Designing an antibody Fv against an ArsR-type helix-turn-helix protein

Target, an HTH arsR-type domain-containing protein from unclassified Chloroflexota: MSTDEVIERYRAHADICKVLTDPKRLMVLDALRGGERSVGELAAALGIMLPNASQHLAVLRSAGLVDGRRVGTSVLYRLAEPGIVEACDIIHAIVERRLEARPPIPVASAAAPADPVTTAISEVTAS

Starting Fv: VH: EVQLQQSGAELVRPGALVKLSCKASGFTYTKVYIHWVKQRPEQGLEWIGWINRLNGMTIYDPRFRGKASITADTSSNTAYLQLSSLTSEDAAVYYCATGHPYNADLMAYWGQGTTLTVSA VL: DIQMTQSPSSLFASLGGKVTITCKASQDIRSYLAWFQHKPGKGPRLLIHYASKLQPGIPSRFSGSGSGRDYSFSISNLEPEDIATYYCLQYFNGFTFGGGTKLEIK

The predicted pose of the binder on its target:
Amino acid sequence: MSTDEVIERYRAHADICKVLTDPKRLMVLDALRGGERSVGELAAALGIMLPNASQHLAVLRSAGLVDGRRVGTSVLYRLAEPGIVEACDIIHAIVERRLEARPPIPVASAAAPADPVTTAISEVTAS
Amino acid sequence: EVQLQQSGAELVRPGALVKLSCKASGFTYTKVYIHWVKQRPEQGLEWIGWINRLNGMTIYDPRFRGKASITADTSSNTAYLQLSSLTSEDAAVYYCATGHPYNADLMAYWGQGTTLTVSA
Amino acid sequence: DIQMTQSPSSLFASLGGKVTITCKASQDIRSYLAWFQHKPGKGPRLLIHYASKLQPGIPSRFSGSGSGRDYSFSISNLEPEDIATYYCLQYFNGFTFGGGTKLEIK
């Protein structure tokens, strides 16, 4: 495989990652885990306007991450690559571990008392 | 050791409404997704829907839209399944489940089930 | 809208033997298929995901295979604890359980 062919494979990978940099597009992918949905259903589920949902779906479809099929006057969207939500779940697990990290408990020797952080208590007690 | 504790058995009349609960405990990270599944002996298992507890987004199988309403209380780590306009077809065991650590679609941890009886 | 046809609906087998259960999907589900064990009074137990990947702690006498529309699940060296109902689940598009297979051991 040539150097150019290797770089092109990494470019294709990077192009998919760029699509995942928008929070609303991540939420669209989540909304499709349970089956097909119309653009109207997605817009309602996400609390956004129809044109905005359509723009996100167009980007996802162009990247090959969702498919649409026409049913009457509507298009139903589904995940084209269900593995993408598995990748997102791994990233989400990383995010959740970081959000569960406790802020440092202030050293009280020279400062006014601060409220204890509930997260630190949870980590000490192991749930 | 993720544990899902479901509310106790329910006996209700046709046309009534019931709210079942599922409390998660045991693991340090909170599972975002809670699934609900219906089990009737002759019909097997049926997926009802799930909730993303971070943003409250719900997804239902089309057969349960209008029948089921899924909600969650993040402060108590509890998800709820509300069933309305009950009929004999709603009599079943209802399970909650949460996802596998690396795939939310895999129902890896299950509650013990809640039996719902609908008497005329 | 994906249909799952699970066969057989019930089975009798001998201890130490082997059984095979099949699931057929109405369309290609690209190996997004799980197998569950369900015993009365308990929630289902996930055994296998992605057609063939054993969950941690599940004995290797449980196995899964298949691709496309056609999937198989086998239990070898049957033990009394294997008495249960077994279900497949497709999770490619939506969630659809198979009809279940009740296993009896004599």

The heavy chain meets the target's helical residues D30, R33 and D89, while the light chain covers the target's A80 to G83. Residues are numbered sequentially along each chain. All structures and binding effects here are computed, not measured. Each mutant is built on and compared with the current lead, initially the starting Fv.

1. Q: What does heavy-chain G26I do in CDR-H1? A: It is computed to be highly unfavorable. G26 has no lasting contact with the target, yet with isoleucine the complex cannot be modelled reliably. The loop may need a backbone shape that glycine adopts easily.

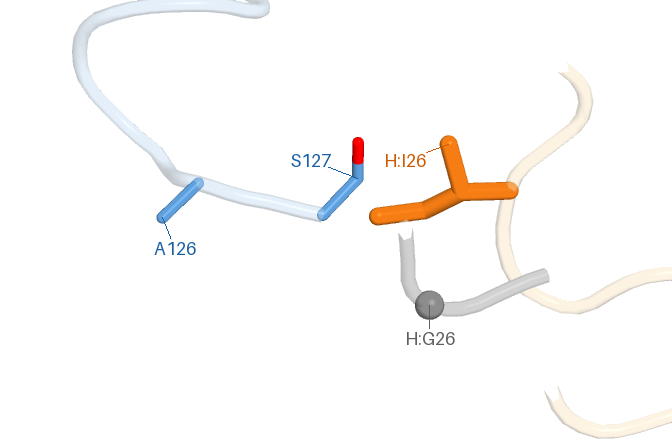
Heavy-chain G26I overlaid on the earlier pose near target A126 and S127, with the old side chain gray, the new one orange and target residues blue. Each close-up shows one of several predicted models, with close polar atoms joined by dashes; the text counts only contacts that most of the models share.

2. Q: How does heavy-chain Y102L fare in CDR-H3? A: It is predicted to be harmless but no improvement, so tyrosine stays. Both side chains rest against target I90, and heavy-chain T30 gains contact with target E96. An aliphatic group apparently serves this hydrophobic spot as well as a ring.

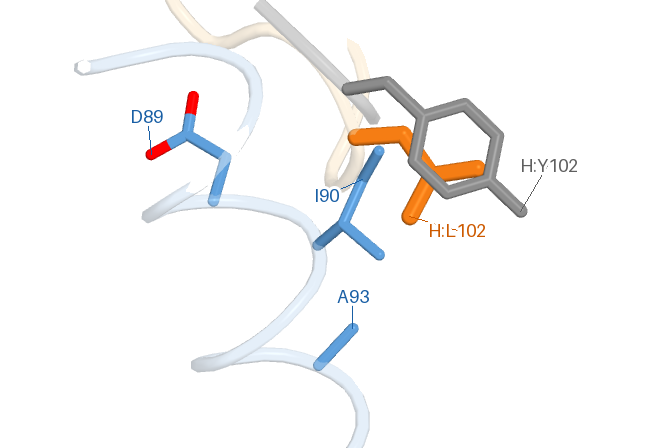
Heavy-chain Y102L with target D89, I90 and A93.

3. Q: What about heavy-chain G26S? A: This mutant is predicted to bind worse, and its placement on the target is again uncertain. Even a small side chain is costly, which suggests that glycine matters for loop shape.

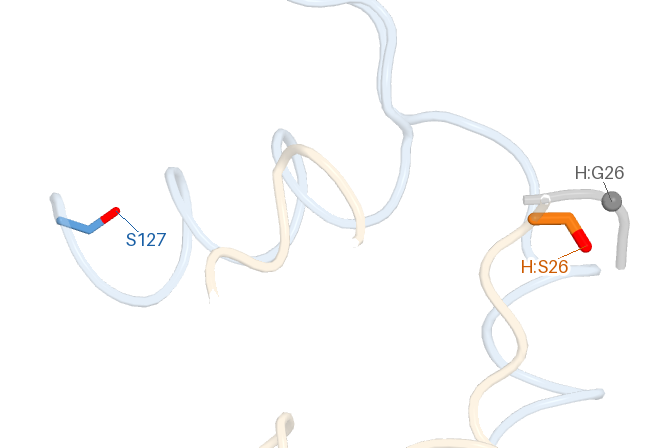
Heavy-chain G26S with target S127.

4. Q: What follows from light-chain F95E in CDR-L3? A: The mutation is predicted to be very harmful. F95 lies against target G34, whereas the glutamate mutant finds no dependable binding arrangement. Glycine leaves backbone exposed for a flat ring to cover, and burying a charge there is probably costly.

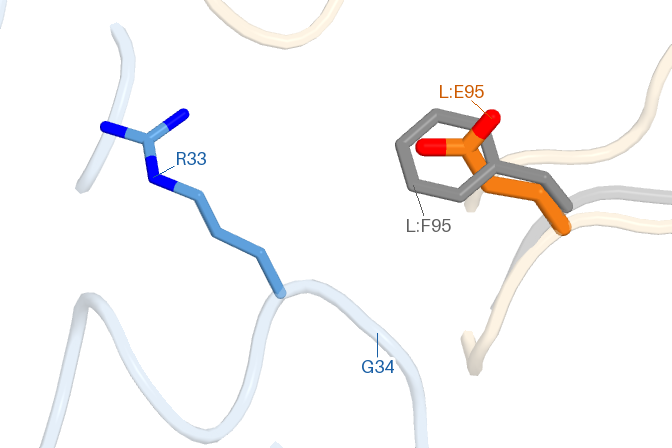
Light-chain F95E with target R33 and G34.

5. Q: What is the effect of heavy-chain D105S in CDR-H3? A: It is computed to be favorable and becomes the current lead. A salt bridge to target R33 gives way to a hydrogen bond with the same arginine. Elsewhere, heavy-chain T30 and M57 reach target E96 and L46, respectively, and light-chain Q27 hydrogen-bonds to target R78. Serine may satisfy R33 without the cost of stripping water from a carboxylate.

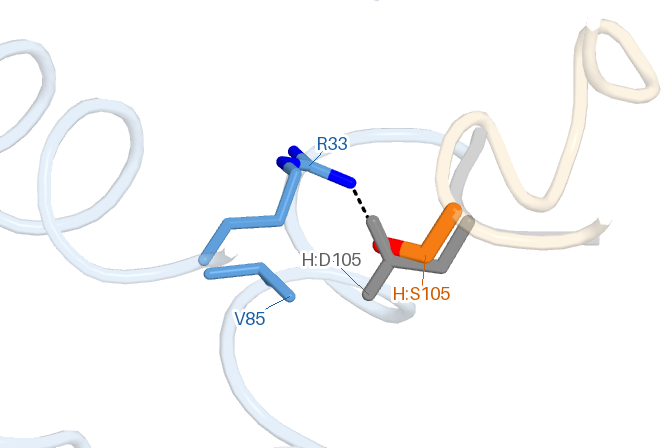
Heavy-chain D105S with target R33 and V85.

6. Q: How does CDR-L3 respond to light-chain F92L/N93I? A: The pair is predicted to bind worse. Leucine preserves the contact of F92 with target P82, but N93 sat against target R78, and isoleucine only grazes R78 and G34. Heavy-chain W50 loses target G34, and light-chain Q27 loses its hydrogen bond to R78. A polar residue may suit the arginine better, though either mutation could be responsible.

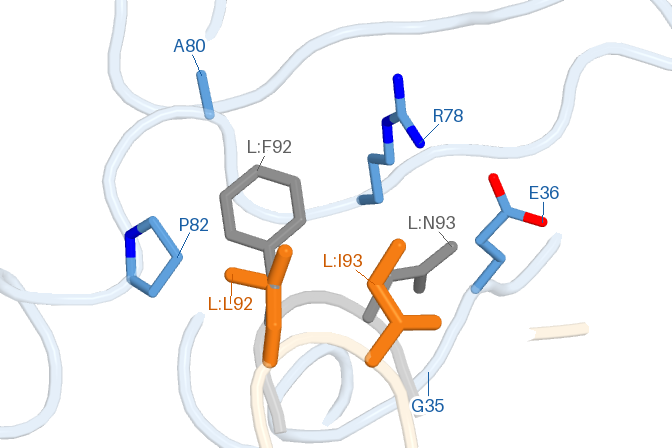
Light-chain F92L/N93I with target G35, E36, R78, A80 and P82.

7. Q: What happens with heavy-chain L54V plus light-chain F92D? A: The combination is computed to be unfavorable. Position 54, in CDR-H2, has no persistent target contact either way, while aspartate at 92 gives up target P82. The Fv moves, heavy-chain K31 loses its salt bridge to target D30, and light-chain R30 approaches the like charge of target R78. Uncovering the nonpolar proline is a plausible cause, but it is not tested alone.

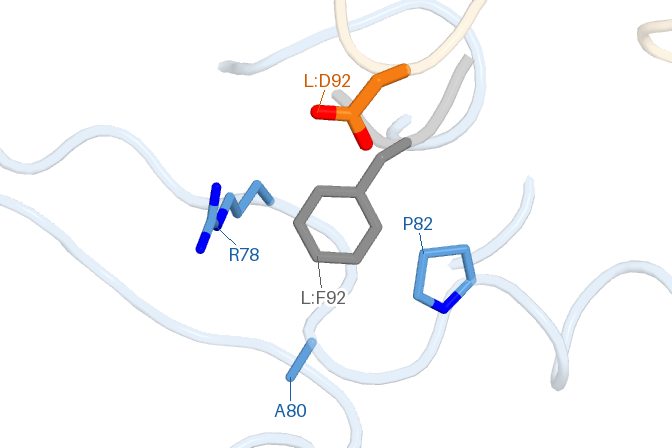
Light-chain F92D with target R78, A80 and P82.

8. Q: What does heavy-chain Y33F/P101K bring? A: This mutant is predicted to bind better and takes over as the current lead. In CDR-H1, Y33 leaned on target R33, and phenylalanine covers both R33 and D30. In CDR-H3, P101 only skimmed target D89 and A93, whereas lysine settles against A93, perhaps through its hydrocarbon stem. As the Fv repositions, heavy-chain W47 meets target G34, and the backbone hydrogen bond to target R37 passes from heavy-chain T58 to Y60. Closer packing may explain the gain, which cannot be assigned to either mutation.

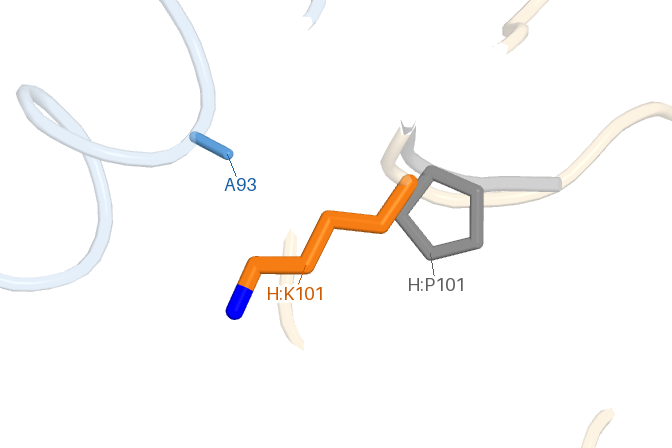
Heavy-chain P101K with target A93.

9. Q: How does heavy-chain F27M with light-chain G94K compare? A: Together they are predicted to be harmful. Neither residue at 27, in CDR-H1, engages the target. G94, in CDR-L3, brushes target R33, G34 and G35, and lysine brushes only the last two. The binding orientation changes, taking heavy-chain F33 off target D30 and heavy-chain W47 and W50 off target G34. Lysine may crowd this spot, or losing the ring at 27 may unsettle CDR-H1.

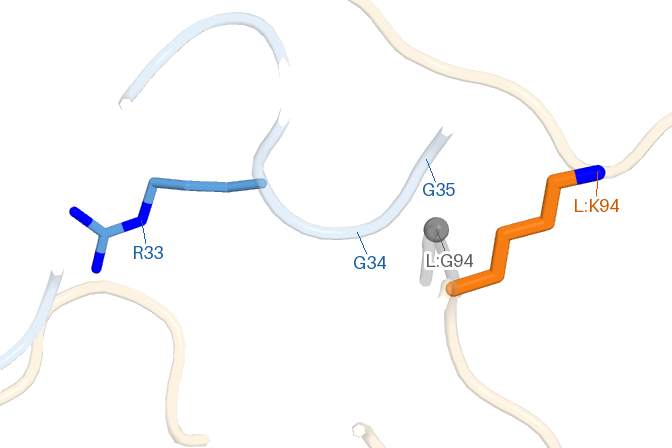
Light-chain G94K with target R33, G34 and G35.

10. Q: What comes of heavy-chain N52L in CDR-H2? A: It is predicted to be helpful and joins the current lead. Both residues make only glancing contact with target D30, so local contacts do not explain the gain. Farther off, heavy-chain N103 hydrogen-bonds to target E86 and heavy-chain S105 nestles against target R33, while heavy-chain Y102 leaves target A93. The benefit may be indirect.

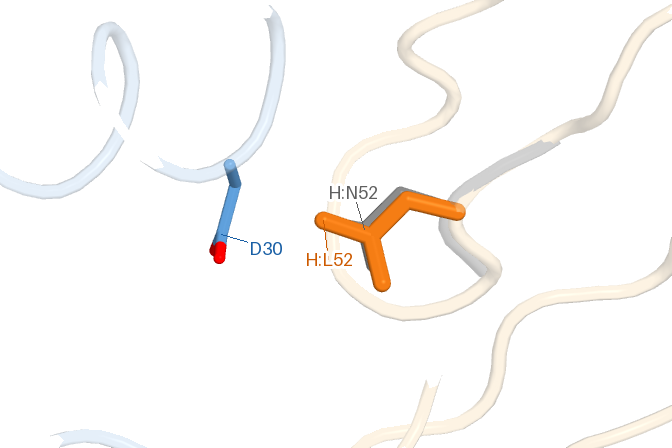
Heavy-chain N52L with target D30.

11. Q: And heavy-chain L54Y/H100D? A: This mutant is predicted to bind far worse. Position 54 trades a faint contact with target H92 for one with target M27, and position 100, in CDR-H3, holds no target contact before or after. Light-chain Q27 and N93 both let go of target R78, although other contacts form. These changes hardly explain so large a drop. The new charge could disturb CDR-H3, or tyrosine could fit poorly.

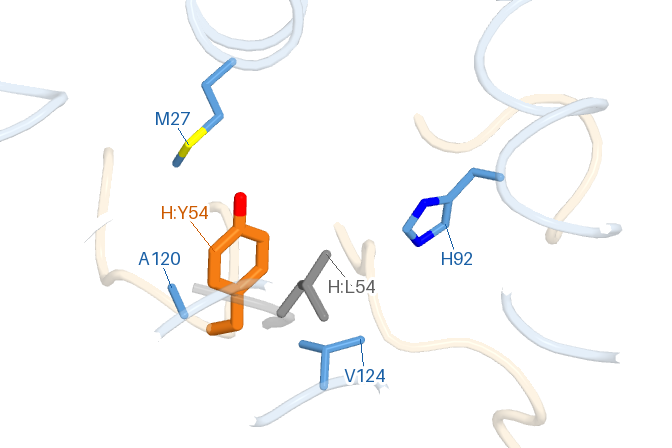
Heavy-chain L54Y with target M27, H92, A120 and V124.

12. Q: What results from heavy-chain Y29G with light-chain G94A? A: The pair is computed to be about neutral and is not kept. Position 29, in CDR-H1, stays at the fringe of target E96, and alanine at 94 skims target R33 to G35 as glycine did. Light-chain N93 loses a hydrogen bond to the backbone of target E36. There seems to be room for a methyl group at 94.

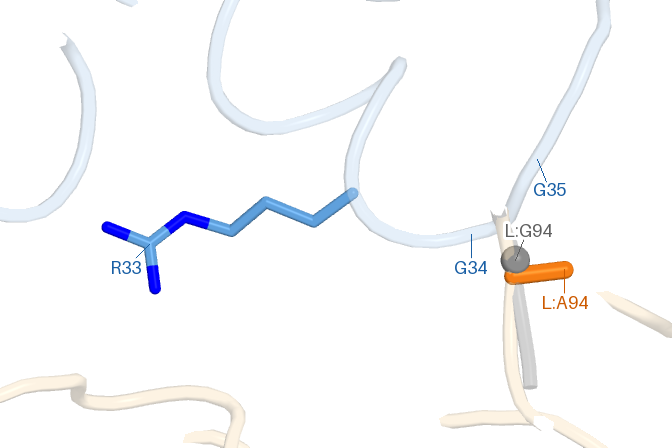
Light-chain G94A with target R33, G34 and G35.

13. Q: Where does heavy-chain M57T/S105Q land? A: It is computed to be unfavorable. M57, in CDR-H2, stretches across target D30, A31, A45 and L46, while the shorter threonine scarcely reaches A45. Glutamine at 105 lies against target R33 and V85 but lacks serine's hydrogen bond. Either the lost hydrophobic cover or the lost bond could account for the decline.

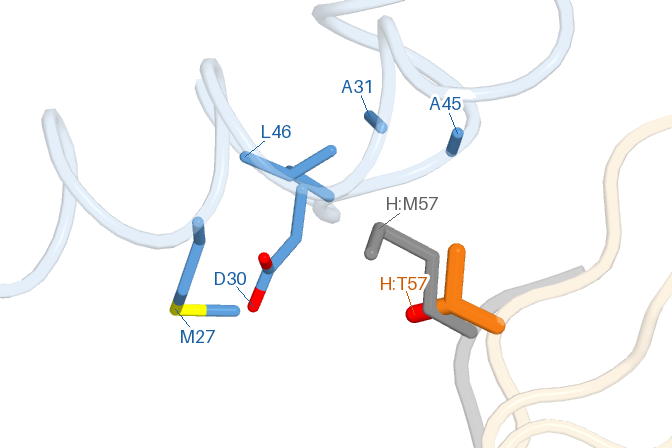
Heavy-chain M57T with target M27, D30, A31, A45 and L46.

14. Q: What does heavy-chain N103K do in CDR-H3? A: Predicted binding is essentially unchanged, and asparagine stays. N103 hydrogen-bonds to target E86, whereas lysine only hovers by E86 and D89, with no salt bridge. Heavy-chain Y102 regains target A93 as heavy-chain S105 loosens against target R33. General attraction to the acidic patch may offset the missing bond.

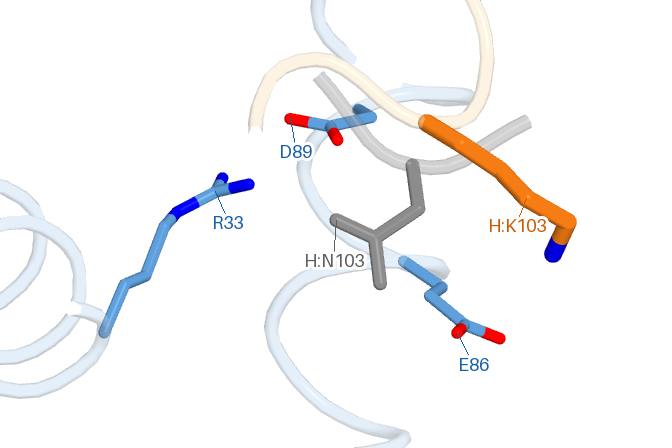
Heavy-chain N103K with target R33, E86 and D89.

The best design carries heavy-chain Y33F/N52L/P101K/D105S and the original light chain. It is predicted to bind far better than the start, with a confidently modelled interface.

Final Fv: VH: EVQLQQSGAELVRPGALVKLSCKASGFTYTKVFIHWVKQRPEQGLEWIGWILRLNGMTIYDPRFRGKASITADTSSNTAYLQLSSLTSEDAAVYYCATGHKYNASLMAYWGQGTTLTVSA VL: DIQMTQSPSSLFASLGGKVTITCKASQDIRSYLAWFQHKPGKGPRLLIHYASKLQPGIPSRFSGSGSGRDYSFSISNLEPEDIATYYCLQYFNGFTFGGGTKLEIK

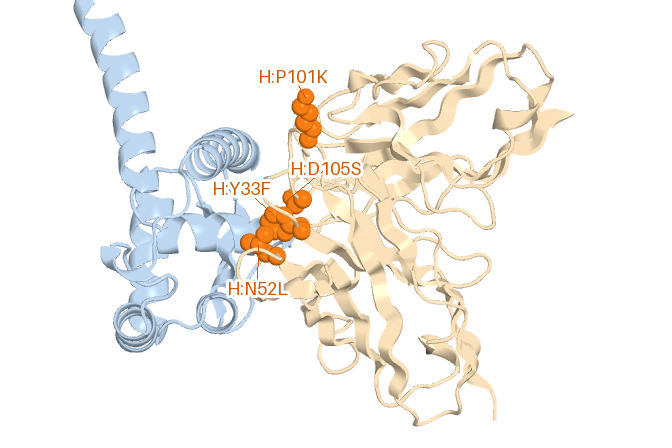
The final complex, with the target pale blue, the Fv pale orange and the changed side chains as orange spheres.

For this target, the predictions favor aromatic and hydrophobic cover over the stretch from D30 to G34, supplied by heavy-chain F33, W47, W50 and I59, with the long M57 extending to target A45 and L46. Target R33 prefers serine to aspartate at heavy-chain 105, and leucine is favored over asparagine at heavy-chain 52. On the acidic side, heavy-chain K31 forms salt bridges to target D30 and D89, heavy-chain N103 bonds to target E86, and the heavy-chain A104 backbone bonds to D89.

In the light chain, the favored design keeps rings at 32 and 92 against target P82, arginine at 30 for target E81, and polar Q27 and N93 beside target R78. The predictions argue against replacing heavy-chain G26 or putting glutamate at light-chain 95. Less firmly, since these were changed only in pairs, they discourage shortening heavy-chain M57, aspartate at heavy-chain 100 or light-chain 92, and a long side chain at light-chain 94.